# Side-chain changes in a nanobody against ribosomal protein bL25

The target is large ribosomal subunit protein bL25 from Enterobacterales: MFTINAMKRTSKGKGSNRRLRASNKFPAVIYGGKESAIPITLEQETLINIQKNIDFYREILKLVVDNQEIKVKVQAVQRHPFKPKFYHIDFIRI

The starting nanobody, numbered sequentially along its chain, is: EVQLVESGGGVVQPGGSLRLSCAASGFNFRLYAMYWYRQAAGIERELIASIMYDGDTYYADSVKGRFTISRDNSENTMYLQMNSLRAEDTGLYYCVKVDFERADGGGNNKVWGQGTLVTVSS

Here is the predicted structure of the unmutated complex.
């Protein structure tokens, strides 16, 4: 089971997403279950290395947000069209 | 069923302009990144422009500064404005939708339109 550290996103909107992508990060979101959606930020290098193992896309993962563990699965992935980078990931709570 | 219908192709002189349209149906258009590919005779299809779910755009170097991709989510339509056209821009232009990957890190599923022909001739 993979464990991935994530930071909550405090800013919303198109400008903030552009800035974090410029910092080798990308936006993601946790949703599903009975709780509210949690917008998060992930590091490109961390996710690019982890996703080399196909089990990343198939298995239950642990996201650590504000020192709390959330069990999720990858729900959807959008990729940069010209670079080997993530653009956005949807995670669904288990 | 997903359908992508391109239009707006035609014959134009070098330096001219064309505007292509892609009418989309059968899916929630606003949630998906959309793409333009082109294919010249005897060459593999080339990704030339993309517009992401949040409106950001990316271009191949060969068209940067001359082509502009846009979308109208209320009309389920994507556009490609092509300016300063050159002979090497001649080809069949395809509208493409890429499905989300859920289970593996492999290739994305693509849905292709039938294409619209652009001919740039002097």
């Amino acid at each position: 089971m993979f464990t991935i550290n994530a930071m909550k996103r405090t800013s919303k909107g198109k400008g903030s997403n552009r800035r974090l992508r410029a910092s080798n990060k990308f936006p993601a979101v946790i949703y599903g279950g009975k709780e509210s959606a949690i917008p998060i930020t992930l590091e490109q290098e961390t996710l690019i290395n982890i996703q080399k193992n196909i089990d990343f896309y198939r298995e239950i993962l642990k996201l650590v947000v504000d020192n709390q563990e959330i069990k999720v699965k990858v729900q959807a992935v959008q990729r940069h069209p010209f670079k080997p980078k993530f653009y956005h990931i949807d995670f669904i709570r288990i | 069923e997903v359908q992508l219908v391109e239009s707006g192709g035609g014959v134009v002189q070098p330096g001219g302009s064309l505007r292509l349209s892609c009418a989309a149906s059968g899916f929630n258009f606003r949630l998906y990144a959309m793409y333009w590919y082109r294919q010249a005779a005897g060459i593999e299809r080339e990704l030339i422009a993309s517009i992401m779910y949040d409106g950001d755009t990316y271009y191949a170097d060969s068209v940067k500064g001359r082509f502009t991709i846009s979308r109208d989510n209320s009309e389920n339509t994507m556009y490609l404005q092509m300016n300063s056209l050159r002979a090497e821009d001649t080809g069949l232009y395809y509208c493409v939708k890429v499905d989300f990957e859920r289970a593996d890190g492999g290739g994305n599923n693509k849905v292709w339109g039938q294409g619209t022909l652009v001919t740039v001739s002097s």

All structures and binding effects described here are computed predictions; none is a measurement.

## Gly105 to Ala

What happens when Gly105, in the binder's CDR3, becomes Ala? The mutant is predicted to bind worse. Gly105 has no stable target contact, and the mutant cannot be placed reliably, so contacts offer no explanation. The loop may need glycine's flexibility.

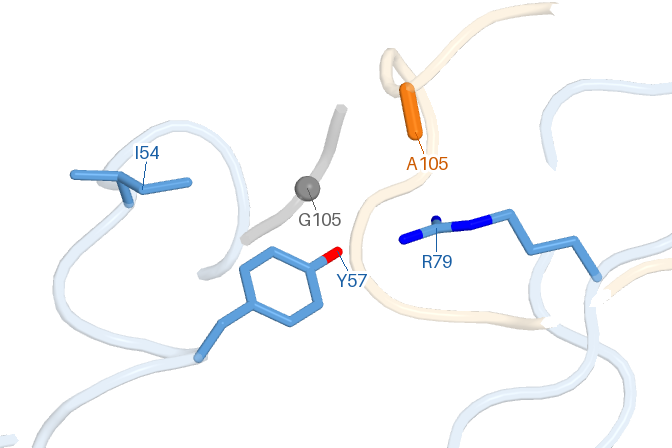
Gly105 to Ala overlaid on the parent's pose, with the old side chain gray, the new one orange, and target Ile54, Tyr57 and Arg79 blue. Throughout, dashed lines are the polar contacts of just the one model drawn; only those that persist from model to model count as bonds in the text.

## Ala103 to Phe, Asn108 to Phe

Does CDR3 welcome Phe in place of both Ala103 and Asn108? This pair underperforms in silico. Ala103 only grazes target Ile54 and Tyr57, and Asn108 has no lasting partner. The mutant's position is uncertain, and neither ring can be blamed alone.

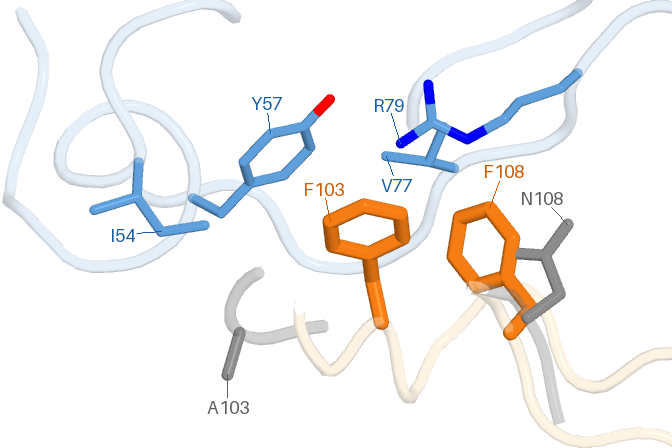
Ala103 to Phe and Asn108 to Phe on the parent's pose, with target Ile54, Tyr57, Val77 and Arg79.

## Tyr35 to Ile

What if Tyr35 in CDR1 becomes Ile? Predicted binding stays about the same. Packing against target Pro81 disappears, as does binder Asp54's salt bridge to target Arg21. Binder Phe100 gains contact with target Tyr57 and Val77, which may compensate.

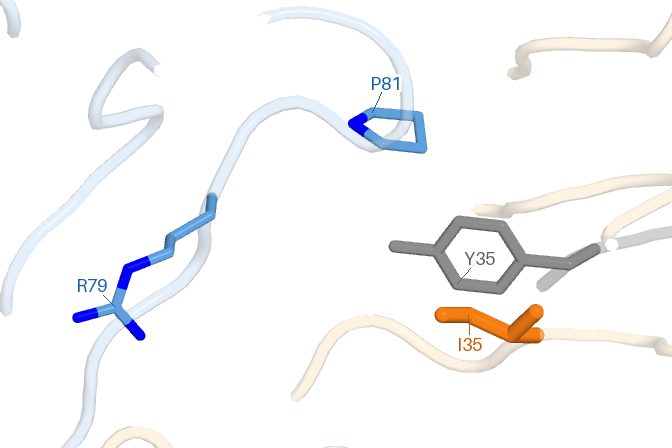
Tyr35 to Ile, with target Arg79 and Pro81.

## Ser50 to Tyr

How does Ser50 to Tyr fare in CDR2? By the model, this mutant is far less likely to bind. The small serine sits against target Pro81, where an aromatic ring plausibly has no room, though there is no dependable pose to confirm a clash.

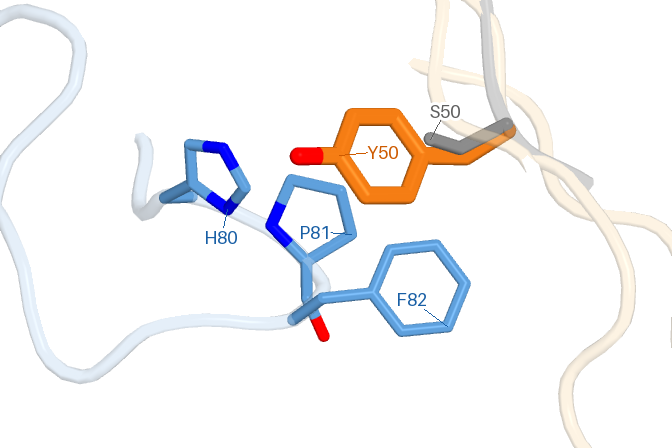
Ser50 to Tyr on the parent's pose, with target His80, Pro81 and Phe82.

## Ala103 to Thr

Does Ala103 to Thr in CDR3 make a difference? Hardly any is predicted. Threonine brushes target Tyr57 much as alanine does, while binder Phe100 picks up target Val77. The starting design remains the parent.

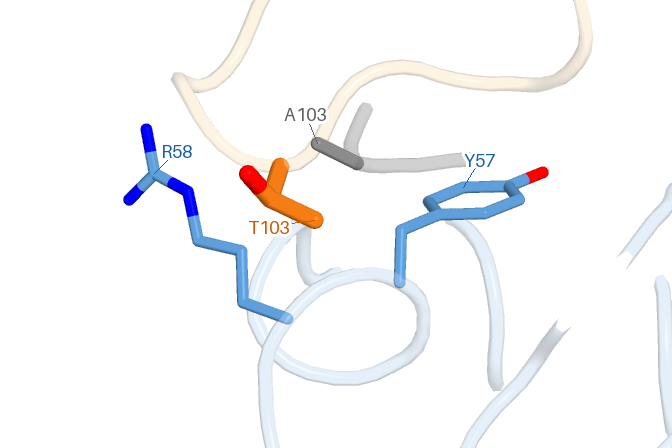
Ala103 to Thr, with target Tyr57 and Arg58.

## Tyr53 to Thr, Asp54 to Ser, Phe100 to Val, Arg102 to Tyr

What comes of Tyr53 to Thr and Asp54 to Ser in CDR2, with Phe100 to Val and Arg102 to Tyr in CDR3? The mutant roughly matches the parent in silico and is not kept.

Thr53 gives up packing against target Tyr87 and His88. Ser54 loses the salt bridge to target Arg21, but retains a hydrogen bond to Tyr87 and adds a backbone hydrogen bond with Lys14. Val100 holds target Ala76 but not Gln78, and Tyr102 has no stable partner. Why these losses cost so little is unclear.

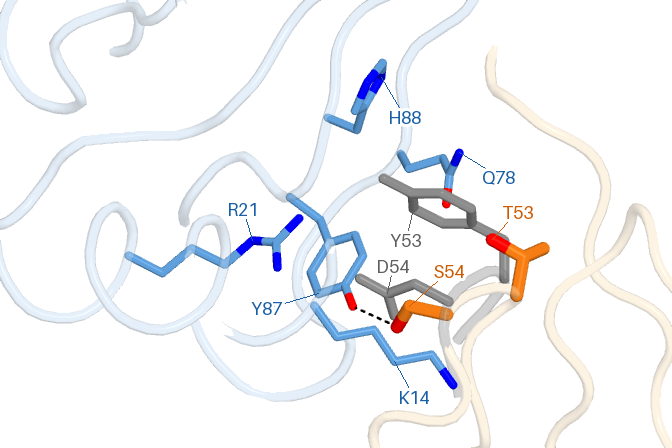
Tyr53 to Thr and Asp54 to Ser, with target Lys14, Arg21, Tyr87 and His88.

## Leu31 to Asn

And Leu31 to Asn, in CDR1? It is predicted to bind far better and becomes the parent. Either residue merely skims target Gln78. Elsewhere, binder Asp56 now packs against Lys14 and Arg18 on a target helix, which may contribute, but local contacts do not explain so large a gain.

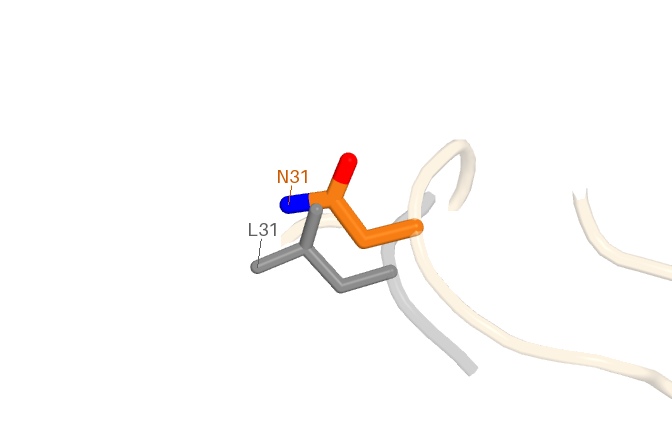
Leu31 to Asn, with no target residue near enough to draw.

## Asn31 to Leu, Asp99 to Glu, Phe100 to Trp, Ala103 to Pro

What if Asn31 returns to Leu while CDR3 takes Asp99 to Glu, Phe100 to Trp and Ala103 to Pro? The combination outperforms the parent in silico, and all four changes carry forward.

Leu31 still skims target Gln78, and position 99 remains without a steady partner. Trp100 lies against target Ala76 and Gln78, as Phe does, while Pro103 lightly meets target Tyr57, Val74 and Gln75. A broader ring and a stiffer loop could suit this strand, but no single change can take the credit.

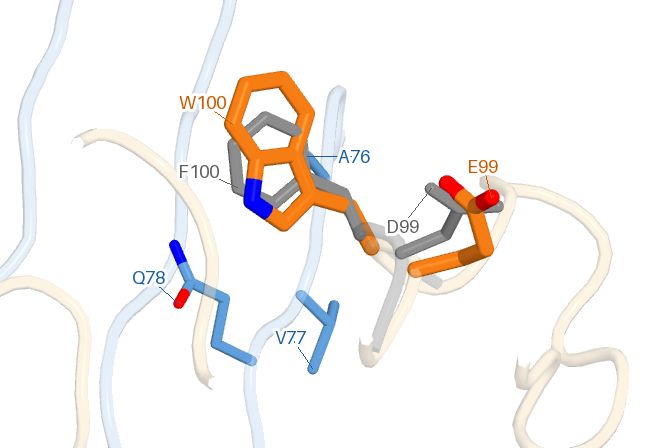
Phe100 to Trp and Asp99 to Glu, with target Ala76, Val77 and Gln78.

## Leu31 to Phe, Met52 to Leu, Trp100 to Phe, Asn108 to Ser

How do Leu31 to Phe, Met52 to Leu, Trp100 to Phe and Asn108 to Ser act together across the three CDRs? They are predicted to diminish binding sharply. In the parent, Met52 rests against target Pro81 and Tyr87, and Trp100 against Ala76 and Gln78, while the other two contribute little contact. Disturbing both patches may be costly, but no trustworthy pose emerges to show it.

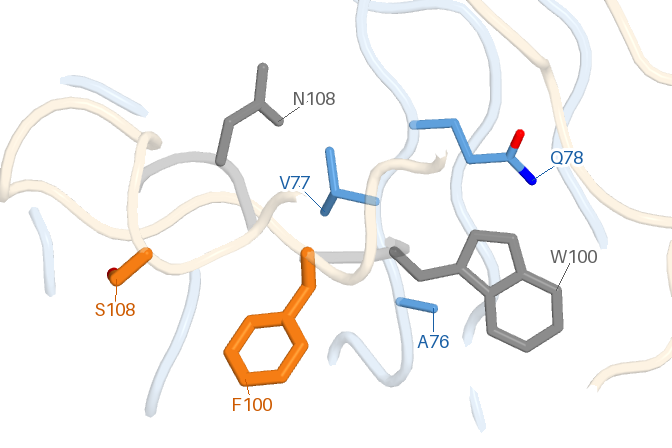
Trp100 to Phe and Asn108 to Ser on the parent's pose, with target Ala76, Val77 and Gln78.

## Tyr53 to Leu

What does Tyr53 to Leu do in CDR2? The mutant is predicted to bind far worse. Here Tyr53 hydrogen-bonds to target Arg21 and packs against Tyr87 and His88, whereas leucine, lacking ring and hydroxyl, just grazes Gln78. Threonine was tolerated earlier, but alongside other changes and in a parent without that hydrogen bond, so the tyrosine's value probably depends on context.

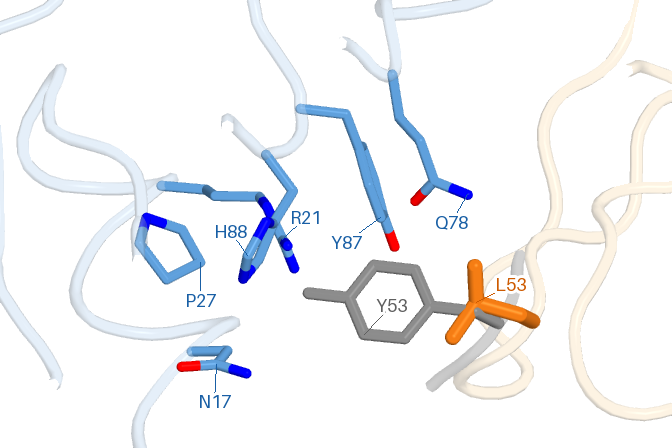
Tyr53 to Leu, with target Arg21, Gln78, Tyr87 and His88.

## Glu101 to Asp, Pro103 to Leu

What follows from Glu101 to Asp and Pro103 to Leu in CDR3? Binding becomes less likely, by the model. Glu101 pairs backbone to backbone with target Val77 and forms a salt bridge with Arg79, packing against both. Neither Asp101 nor Leu103 keeps a stable contact. The shorter acid may fall out of reach, or the loop may loosen without proline.

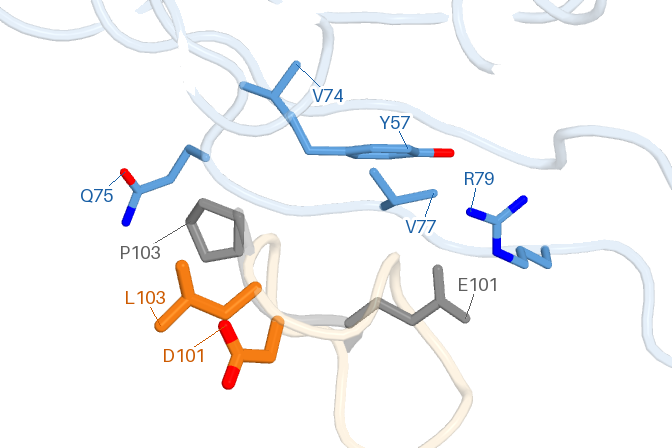
Pro103 to Leu and Glu101 to Asp, with target Tyr57, Val74, Val77 and Arg79.

## Tyr35 to Leu

Can Leu stand in for Tyr35 in CDR1? This mutant underperforms in silico. Like isoleucine earlier, leucine loses the contact with target Pro81. This time no new packing appears elsewhere, which may account for the different result, although the parents also differ.

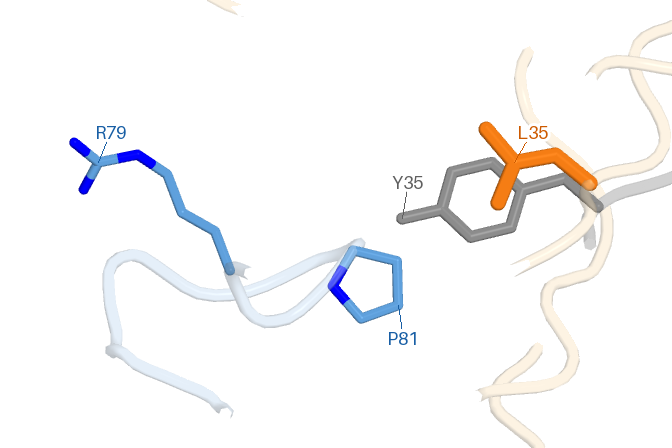
Tyr35 to Leu, with target Arg79 and Pro81.

## Asn28 to Thr, Lys110 to Asn

What about Asn28 to Thr in CDR1 with Lys110 to Asn in CDR3? The pair is predicted to boost binding, and this mutant becomes the parent. Neither position engages the target steadily before or after, so contacts leave the gain unexplained. Shedding a positive charge might help against a site rich in arginine and lysine.

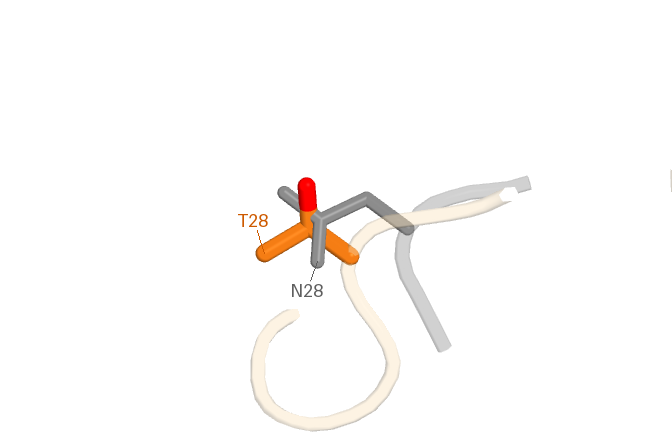
Asn28 to Thr, with no target residue close enough to show.

## Thr57 to Ala, Tyr58 to Ala, Gly106 to Pro, Asn109 to Arg

Where do Thr57 to Ala and Tyr58 to Ala in CDR2 lead, joined by Gly106 to Pro and Asn109 to Arg in CDR3? The mutant is predicted to bind much worse. Binder Tyr58 spans target His80, Pro81, Phe82 and Tyr87, while alanine reaches only Phe82. Binder Asp54 also loses its hydrogen bond to target Asn17. The missing ring is a plausible cause, though the other changes, all without steady contacts, could reshape the loops.

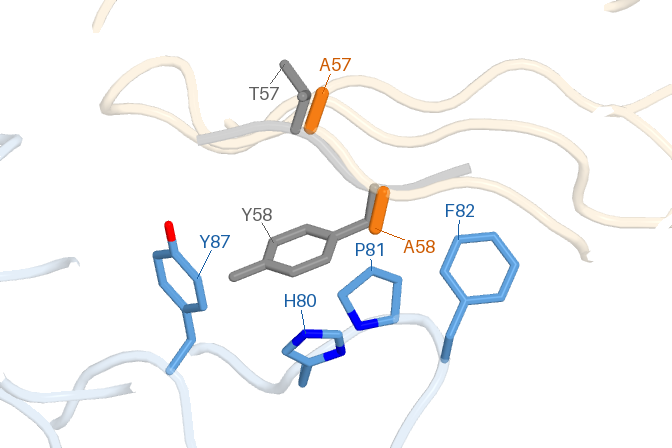
Tyr58 to Ala and Thr57 to Ala, with target His80, Pro81, Phe82 and Tyr87.

## Tyr53 to Leu, Arg102 to Leu

How does Tyr53 to Leu behave alongside Arg102 to Leu in CDR3? The mutant underperforms by a wide margin in silico. Position 102 brushes target Gln75 either way. Leu53 forfeits hydrogen bonds to target Asn17 and Arg21 and packing against Tyr87 and His88. Given the single mutant's result, this loss probably dominates.

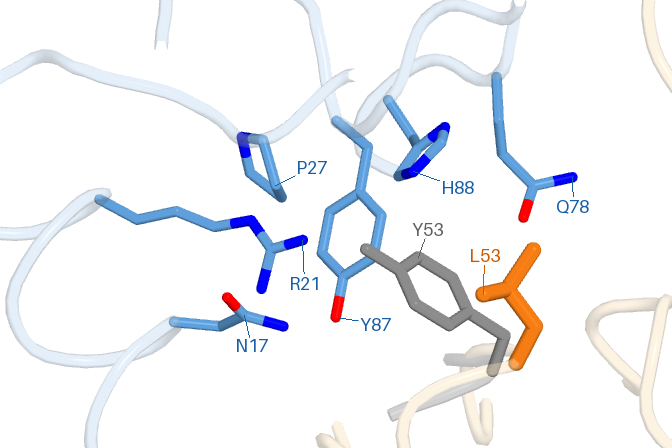
Tyr53 to Leu, with target Asn17, Arg21, Tyr87 and His88.

## Ala33 to Thr, Tyr58 to Val

What of Ala33 to Thr in CDR1 with Tyr58 to Val in CDR2? The model makes this mutant much less likely to bind. Thr33 gains a hydrogen bond to target Gln78, and Val58 still meets the target's His80 to Phe82 loop but misses Tyr87. Binder Ser50 and Met52 lose target Pro81, and binder Tyr53 loses target Tyr87, suggesting that the ring at 58 may support its neighbours' packing.

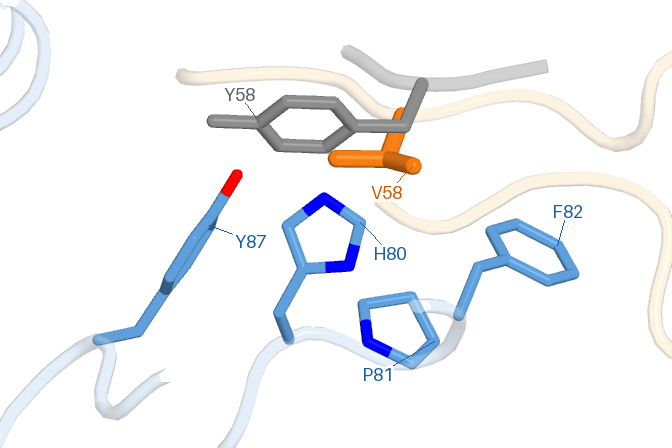
Tyr58 to Val, with target His80, Pro81, Phe82 and Tyr87.

## Trp100 to Ser

What is the effect of Trp100 to Ser in CDR3? It is predicted to diminish binding greatly. Serine trades the ring's packing against target Ala76 and Gln78 for backbone-involving hydrogen bonds with Val77 and Arg79. The binder shifts: CDR1 gains contacts, but Met52, Asp54 and Ala60 lose theirs with target Pro81, Asn17 and Phe82, respectively. Since Phe and Val serve in earlier designs, a nonpolar surface here may help hold the pose.

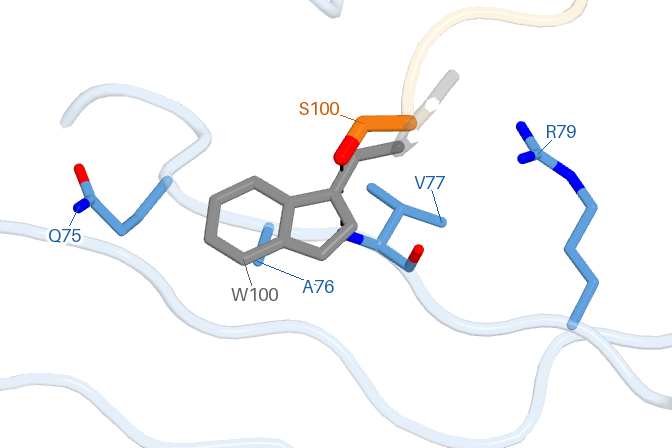
Trp100 to Ser, with the parent overlaid on the mutant's pose, beside target Ala76, Val77 and Arg79.

## What the predictions favor

The best design combines Asn28 to Thr, Asp99 to Glu, Phe100 to Trp, Ala103 to Pro and Lys110 to Asn. It is predicted to bind far better than the start, with a confidently modelled interface.

Its sequence is: EVQLVESGGGVVQPGGSLRLSCAASGFTFRLYAMYWYRQAAGIERELIASIMYDGDTYYADSVKGRFTISRDNSENTMYLQMNSLRAEDTGLYYCVKVEWERPDGGGNNNVWGQGTLVTVSS

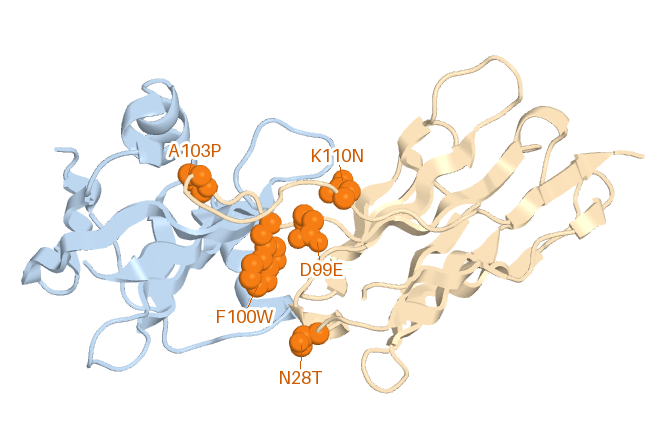
The whole final complex, with the target pale blue, the binder pale orange and side chains that differ from the start as orange spheres.

So what does bL25 want from a binder? Around target Pro81, Phe82 and Tyr87, the predictions favor close packing by binder Tyr35, Met52 and an aromatic Tyr58, helped by framework Leu47 and Ala60 and a small residue at 50. Facing the basic target helix, they favor hydrogen bonds from Tyr53 and acids at 54 and 56, which pair with target Arg21 and Arg18.

In CDR3, they favor a nonpolar side chain such as Trp100 over target Ala76, and Glu101 reaching target Val77 and Arg79. In the best design, Pro103 also rests against target Tyr57 and Val74, and Asp104 forms a salt bridge with target Lys73.

They argue against Tyr at binder position 50, Leu at 35 or 53, Ser at 100 and Ala at 105. Mutants that shrink Tyr58 or shorten Glu101 are also disfavored, though those changes appear only in combination with others.